# Minibinder variants against RimM

The binder covered a surface of strands, loops and short helices on ribosome maturation factor RimM from Treponema denticola. The site included hydrophobic patches, scattered glutamates and a glycine-rich loop. The 64-residue starting design met it mainly with an extended N-terminal loop and its third helix.

Target sequence: MDLLATGRIRGTFGIEGFVKVESFSGEYEHFLGFDRVFLSILKEKLREQKYKDGWFEIEEVNLRKADALVKFKGIDNPEAAKCLTGSELFIPRDKAAPLDEGEVYVHDLCNCNLVCEGTLVGKITSVAEGGGGYLLEIAGKTSEAAAESSFYVPFNKEFIGKIDLKAKTVELMHRWILE

Starting binder sequence: SRRRRRRKYYRIKLGEGSPTAIKVRESPSEEEARRFLEEWLRKDGDDERKDIRIEILLKAWRNR

The two are predicted to dock like this:
């Protein structure tokens, strides 16, 4: 799917149905170009959900310093807006914030396999932050039977070589990290 | 700390590398490498992902 996660609804604002949206990139200018977004609705255990995942049309966006205020068509009171809290916003690739040199969308990385010397090592499943940089979480393909065989690779030039988004491969530079 | 289950980061930049890895590779023994890394862990506060990085850097020492 060519939808990219761009933010999360953190709460309601006012009485007209606005919600507060935190951007995952920390940038908000591209929100002004959104006509609609796909919402992945937060599912709460033991409660009936009023809204399902889907496309929501945007009526208004007001940018602030630390968030964006977003008004969705048909969400016209705070009770309705509250049902959207915790939802993630997804947008088409052509609406995404542009990449700077050396940047990659996390969505694209999580669709890639990690390979070393031509051999499949595992699949990139998530990105984590800690210890002075990003780590890629890898689910190993040749791990022992269903055992939790995830491991981490630092996302830096020492451990990561070619990133080929067309081939959906990311090169691991040092096999010994597997030992 | 709890790992994130959804894509929480929109876009990320490939890092330049680790000066700490260079200092570890220069250590004359694993014991000295480990001691350096334990000091490094304390210097910037406690972070469980530093433990992951320490394991990786000790592997780098063994494969230097």

All structures and effects came from comparing computational predictions, and none was measured. Each variant was built on and judged against the reference, meaning the best design up to that point.

## The N-terminal loop and the target's glycine-rich loop

R11V was predicted to be damaging. In the binder's loop, Arg11 had formed salt bridges with target Glu27 and Glu103, hydrogen-bonded to the Pro98 backbone and lain against Leu99 and Tyr105. The variant could not be placed reliably, but valine's lack of charge and reach was a plausible cause.

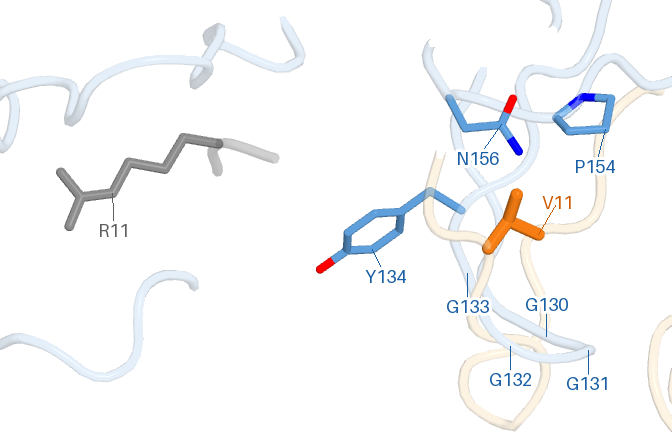
R11V overlaid on the earlier pose, with the old side chain gray, the new one orange and target residues, including Tyr134, Pro154 and Asn156, blue. Dashes in these pictures mark polar contacts in a single prediction; the text counts only contacts that most of the models share.

Y10L+W40N was predicted to be severely damaging. Binder Tyr10 had nestled among target Ala5, Phe24 and Tyr105 and hydrogen-bonded to the Ala97 backbone, while Trp40, in the binder's second helix, only grazed target Gly131. No dependable complex emerged, and the cost could not be assigned to either lost ring.

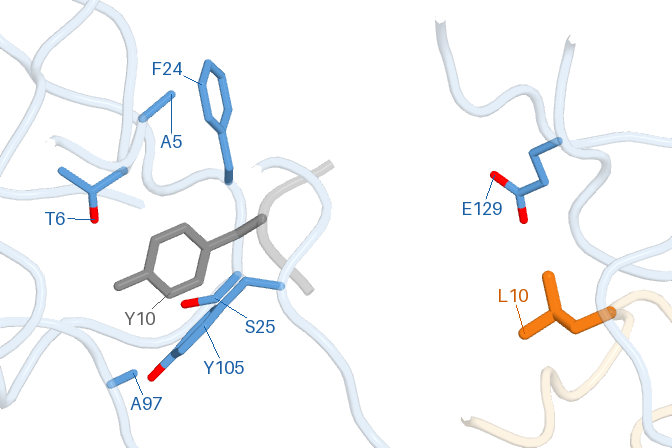
Y10L overlaid on the earlier pose, near target Ala5, Phe24, Ala97 and Tyr105.

G15V+R53W was predicted to be strongly advantageous and became the reference. In the third helix, Arg53 had hydrogen-bonded to the backbone of the target's glycine-rich loop. Trp53 instead rested against target Gly132, Gly133, Leu135 and Pro154. In the binder's loop, Val15 kept a backbone hydrogen bond to target Lys157 but lost that to Phe155. Glycines leave the backbone exposed, which may suit a flat indole ring, although neither mutation was tested alone.

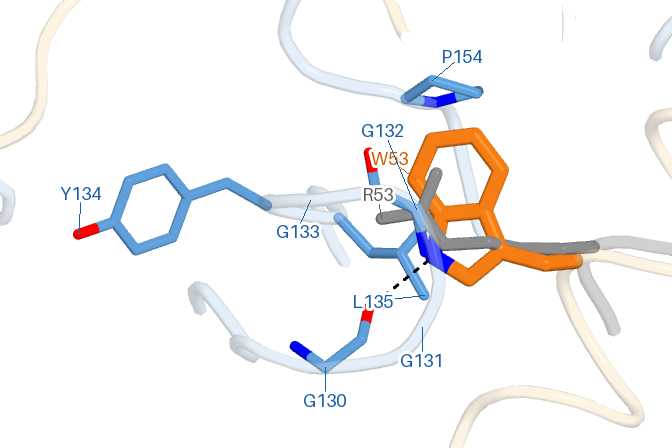
R53W beside target Gly130 through Leu135 and Pro154.

Y10K was predicted to be tolerated, with no clear change, and was not kept. Tyrosine's packing against target Ala5 and Phe24 gave way to a salt bridge with Glu129 and a hydrogen bond to Tyr134, while the backbone bond to Val106 persisted. The exchange seemed about even, so the ring was apparently dispensable in this reference.

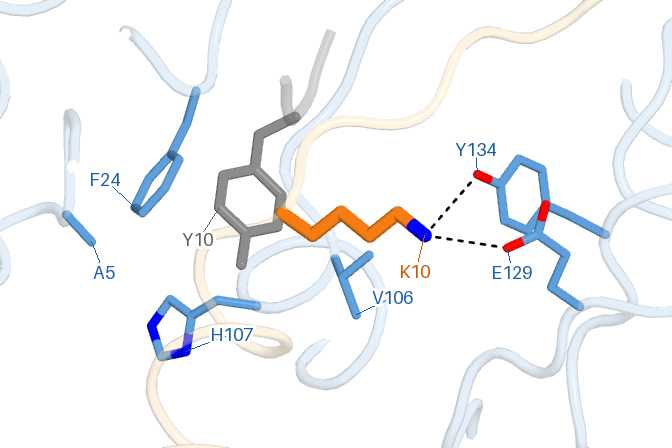
Y10K with target Ala5, Phe24, Val106, Glu129 and Tyr134.

## Around target Lys157 and Glu158

For E16K+D47K, the predicted effect was highly damaging. Both positions lay in binder loops, where Glu16 had paired with target Lys157 and Asp47 had hydrogen-bonded to the backbone of target Gly131. Reversing the charges probably disrupted one or both interactions, though the variant's placement was too uncertain to tell.

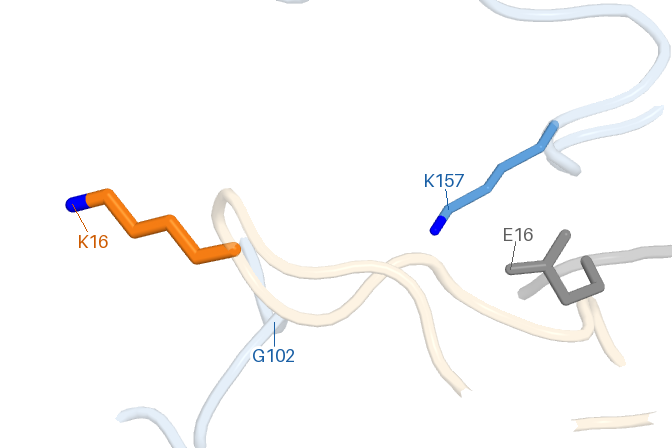
E16K overlaid on the earlier pose, with target Gly102 and Lys157.

I22Q, in the first helix, was predicted to be advantageous and was carried forward. Isoleucine had made no consistent contact, and glutamine only brushed target Glu158. Binder Leu41 also replaced Trp40 against target Gly131. An amide may suit an acidic neighbour better than a hydrocarbon does, but such faint contacts hardly explained the gain.

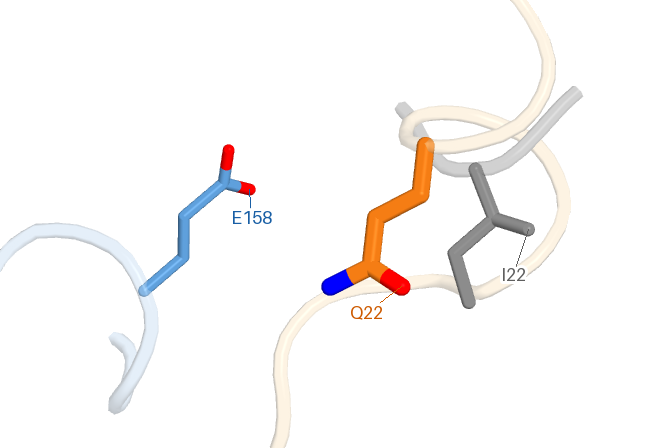
I22Q with target Glu158.

The prediction for L14V+R25A was damaging. In the binder's loop, Val14 still met target Phe155, Asn156 and Lys157, but lost leucine's contact with Ile160 and its backbone bond to Gly102. In the first helix, Ala25 gave up arginine's salt bridge to target Glu158. Either shortened side chain could have been responsible.

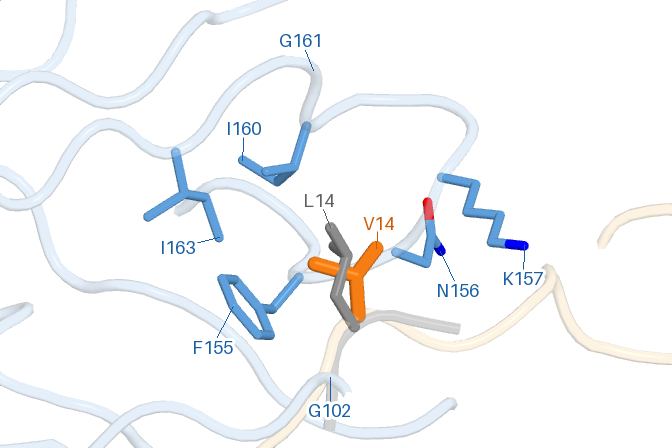
L14V among target Gly102, Phe155, Asn156, Lys157 and Ile160.

## The binder's N-terminus and third helix

R6L+D44R was computed to be advantageous, and both mutations entered the reference. Binder Arg6 had lacked a stable partner, whereas Leu6 settled against target Val106, Val127 and Tyr134 and formed a backbone hydrogen bond with Val127. Nearby, binder Arg4 gained a backbone bond to target Glu129 and binder Arg5 a salt bridge to target Glu137, although binder Lys8 lost its bridge to target Glu88. In the second helix, Arg44 leaned on target Gly131, which aspartate had scarcely reached. Leucine may have anchored the N-terminus on a hydrophobic patch, but its share of the gain was not isolated.

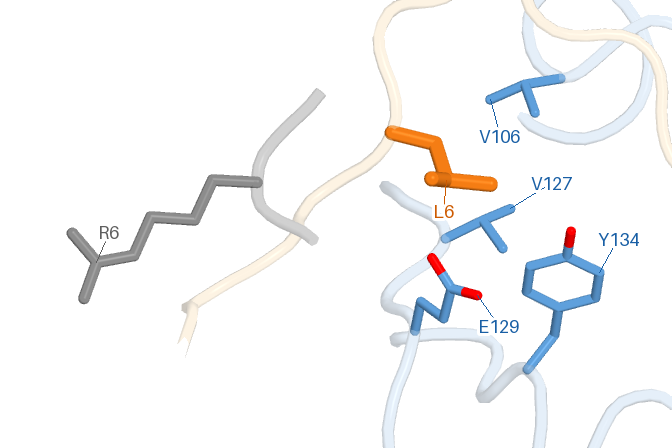
R6L with target Val106, Val127, Glu129 and Tyr134, the old binder overlaid on the new pose.

K59Y, in the third helix, was predicted to be severely damaging. Lysine had lain along target Trp176 and Ile177 and hydrogen-bonded to the backbones of Ile177 and Glu179. Tyrosine still touched Trp176 and bonded to Glu179, but lost Ile177. A flexible, positive side chain probably suited the target's acidic C-terminus better.

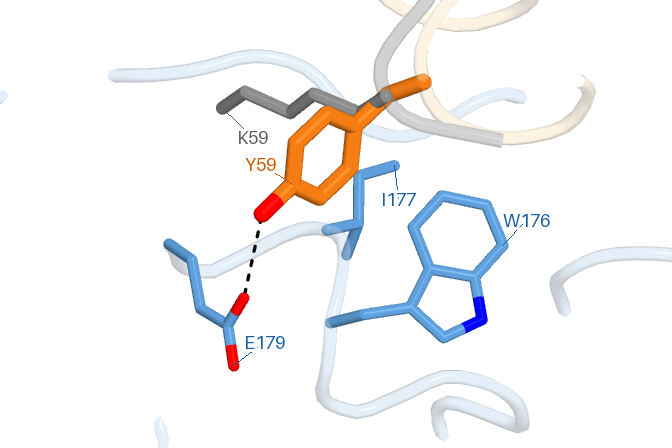
K59Y beside target Trp176, Ile177 and Glu179.

A strongly damaging effect was predicted for L6Q+I52F. Binder Gln6 held none of leucine's contacts, and the neighbouring links to target Glu129 and Glu137 disappeared. In the third helix, Phe52 retained isoleucine's packing with target Leu135 and Tyr152 and added Pro154. The contacts pointed to a released N-terminus, without excluding a cost from the larger ring.

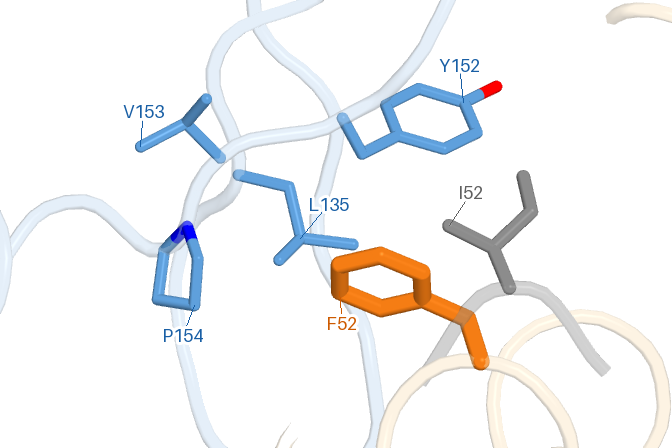
I52F with target Leu135, Tyr152, Val153 and Pro154.

## The middle of the binder's loop

R11A was computed to be highly damaging. Alanine kept contact with target Tyr105 but lost the Glu27 salt bridge, the Pro98 hydrogen bond and the packing against Leu99 and Glu103. Some of the binder's N-terminal contacts also went. Together with R11V, this suggested that the site needed both arginine's length and its charged tip.

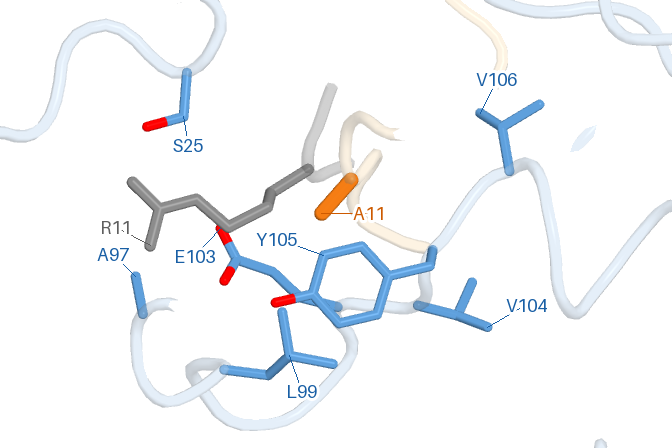
R11A near target Leu99, Glu103, Val104 and Tyr105.

With K8F+K13Y, the predicted result was severely damaging. Binder Lys8 had contacted target His107 through packing and a backbone hydrogen bond, and binder Lys13 had rested on target Glu103. Removing positive charge near an acidic surface may have hurt, but without a trustworthy model of the complex the cause remained open.

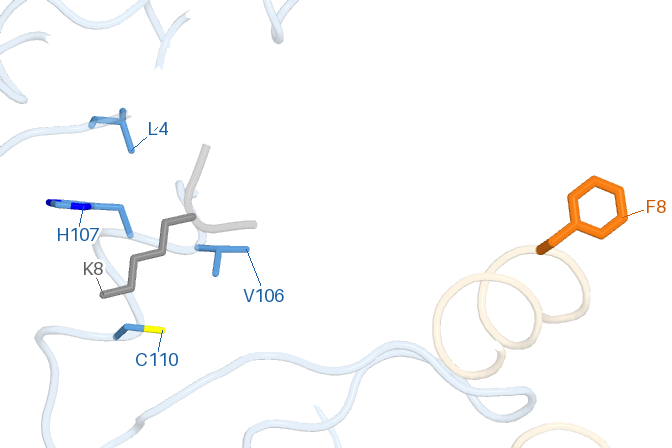
K8F overlaid on the earlier pose, with target Leu4, Val106, His107 and Cys110.

L14W was predicted to be strongly damaging. Tryptophan kept leucine's contacts with target Phe155, Asn156, Lys157 and Ile160, reached Gly161 and Ile163, and added hydrogen bonds to the Gly102 and Ile160 backbones. Elsewhere, binder Arg7 lost its salt bridge to target Glu88, and binder Arg44 left target Gly131. The richer local contacts did not explain the result, though fitting the bulky ring may have shifted the rest of the binder.

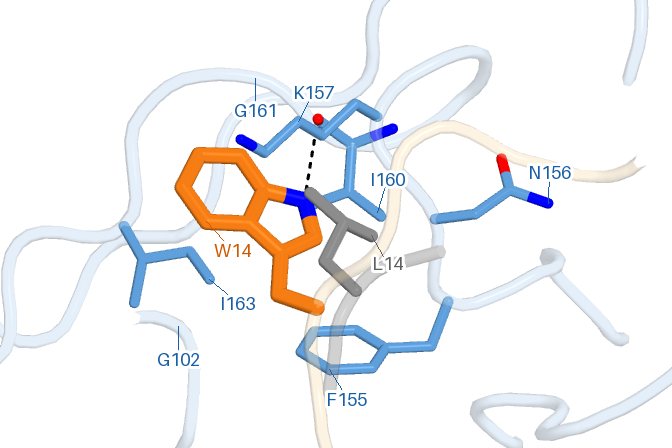
L14W among target Phe155, Lys157, Ile160, Gly161 and Ile163.

## Along the third helix and the N-terminal loop

R49V+A60M, both in the third helix, was predicted to be tolerated but neutral, so the reference stood. Val49 kept arginine's contact with target Gly130 while losing Ala128 and Leu135, and binder Met60 touched target Trp176 as alanine had. Either both positions were permissive or their effects cancelled.

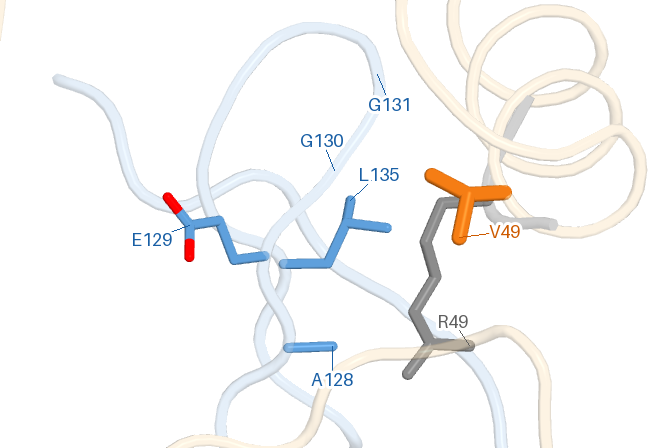
R49V beside target Ala128, Gly130 and Leu135.

K8D+L14F came out as damaging in the prediction. Binder Asp8 preserved lysine's contacts with target His107, and binder Phe14 extended leucine's packing to target Ile163. However, binder Ile12 lost target Val106, and the links from binder Arg4 and Glu16 to target Glu129 and Lys157 broke. As with tryptophan, a ring at position 14 may have displaced the loop, but the charge reversal could also have contributed.

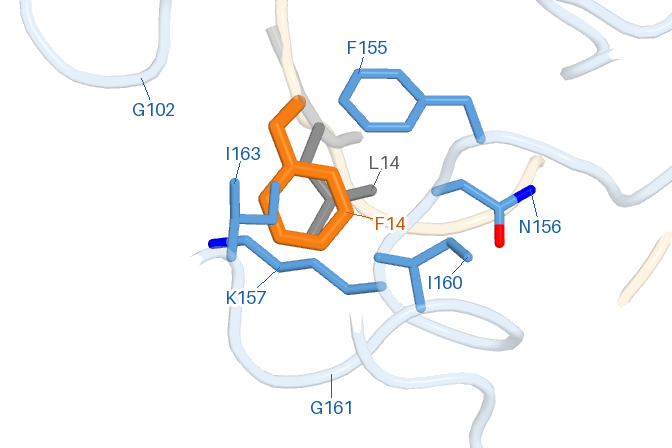
L14F among target Phe155, Lys157, Ile160 and Ile163.

R7P was predicted to be damaging. In the binder's loop, Arg7 had formed a salt bridge with target Glu88, despite sitting near the like-charged target Arg8. Proline made only glancing contact with target Val106. The missing charge pair or proline's constrained backbone could account for the decline.

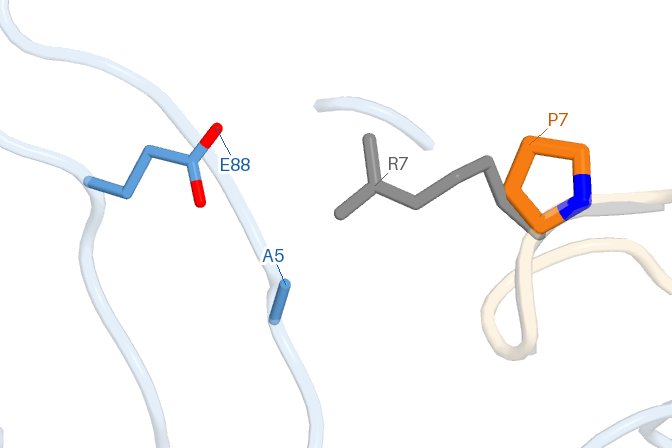
R7P with target Ala5 and Glu88.

## The whole interface

The best design carried R6L+G15V+I22Q+D44R+R53W. Together these mutations were predicted to be strongly advantageous over the start, and the interface was modelled with confidence.

Final binder sequence: SRRRRLRKYYRIKLVEGSPTAQKVRESPSEEEARRFLEEWLRKRGDDERKDIWIEILLKAWRNR

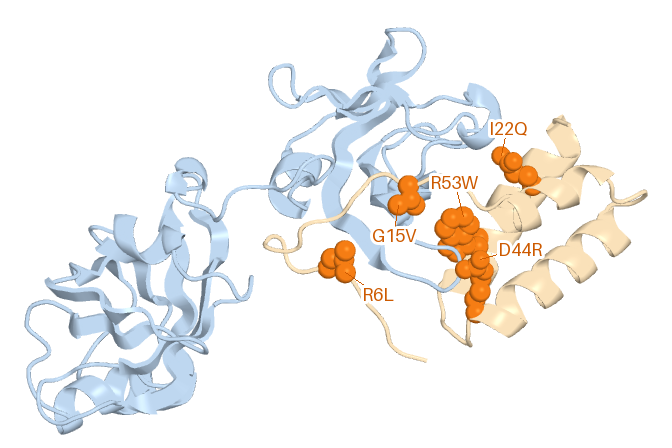
The final complex, with the target pale blue, the binder pale orange and side chains that differ from the start as orange spheres.

The predictions favored an extended binder loop that made backbone hydrogen bonds with target Val104, Val106, His107, Val127, Glu129 and Lys157. Along that loop, they favored a long, positive side chain at position 11 facing target Glu27, and arginine over proline at position 7 near target Glu88. Medium-sized aliphatic residues covered the hydrophobic patches, with leucine at binder positions 6 and 14 and the never-mutated Ile12 between them.

In the binder's helices, the favored residues were a polar Gln22 near target Glu158, Lys59 at the target's C-terminus, and Trp53 and Arg44 against the glycine-rich loop. Trp53 was only introduced together with Val15, and Arg44 together with Leu6. Lysine at position 10 and the R49V+A60M pair made little difference.

The predictions disfavored short side chains at binder position 11, tryptophan at 14 and tyrosine at 59. On the less direct evidence of paired mutations, they also argued against glutamine at 6, valine or phenylalanine at 14, aromatic residues at 8 and 13, and reversed charges at 16 and 47.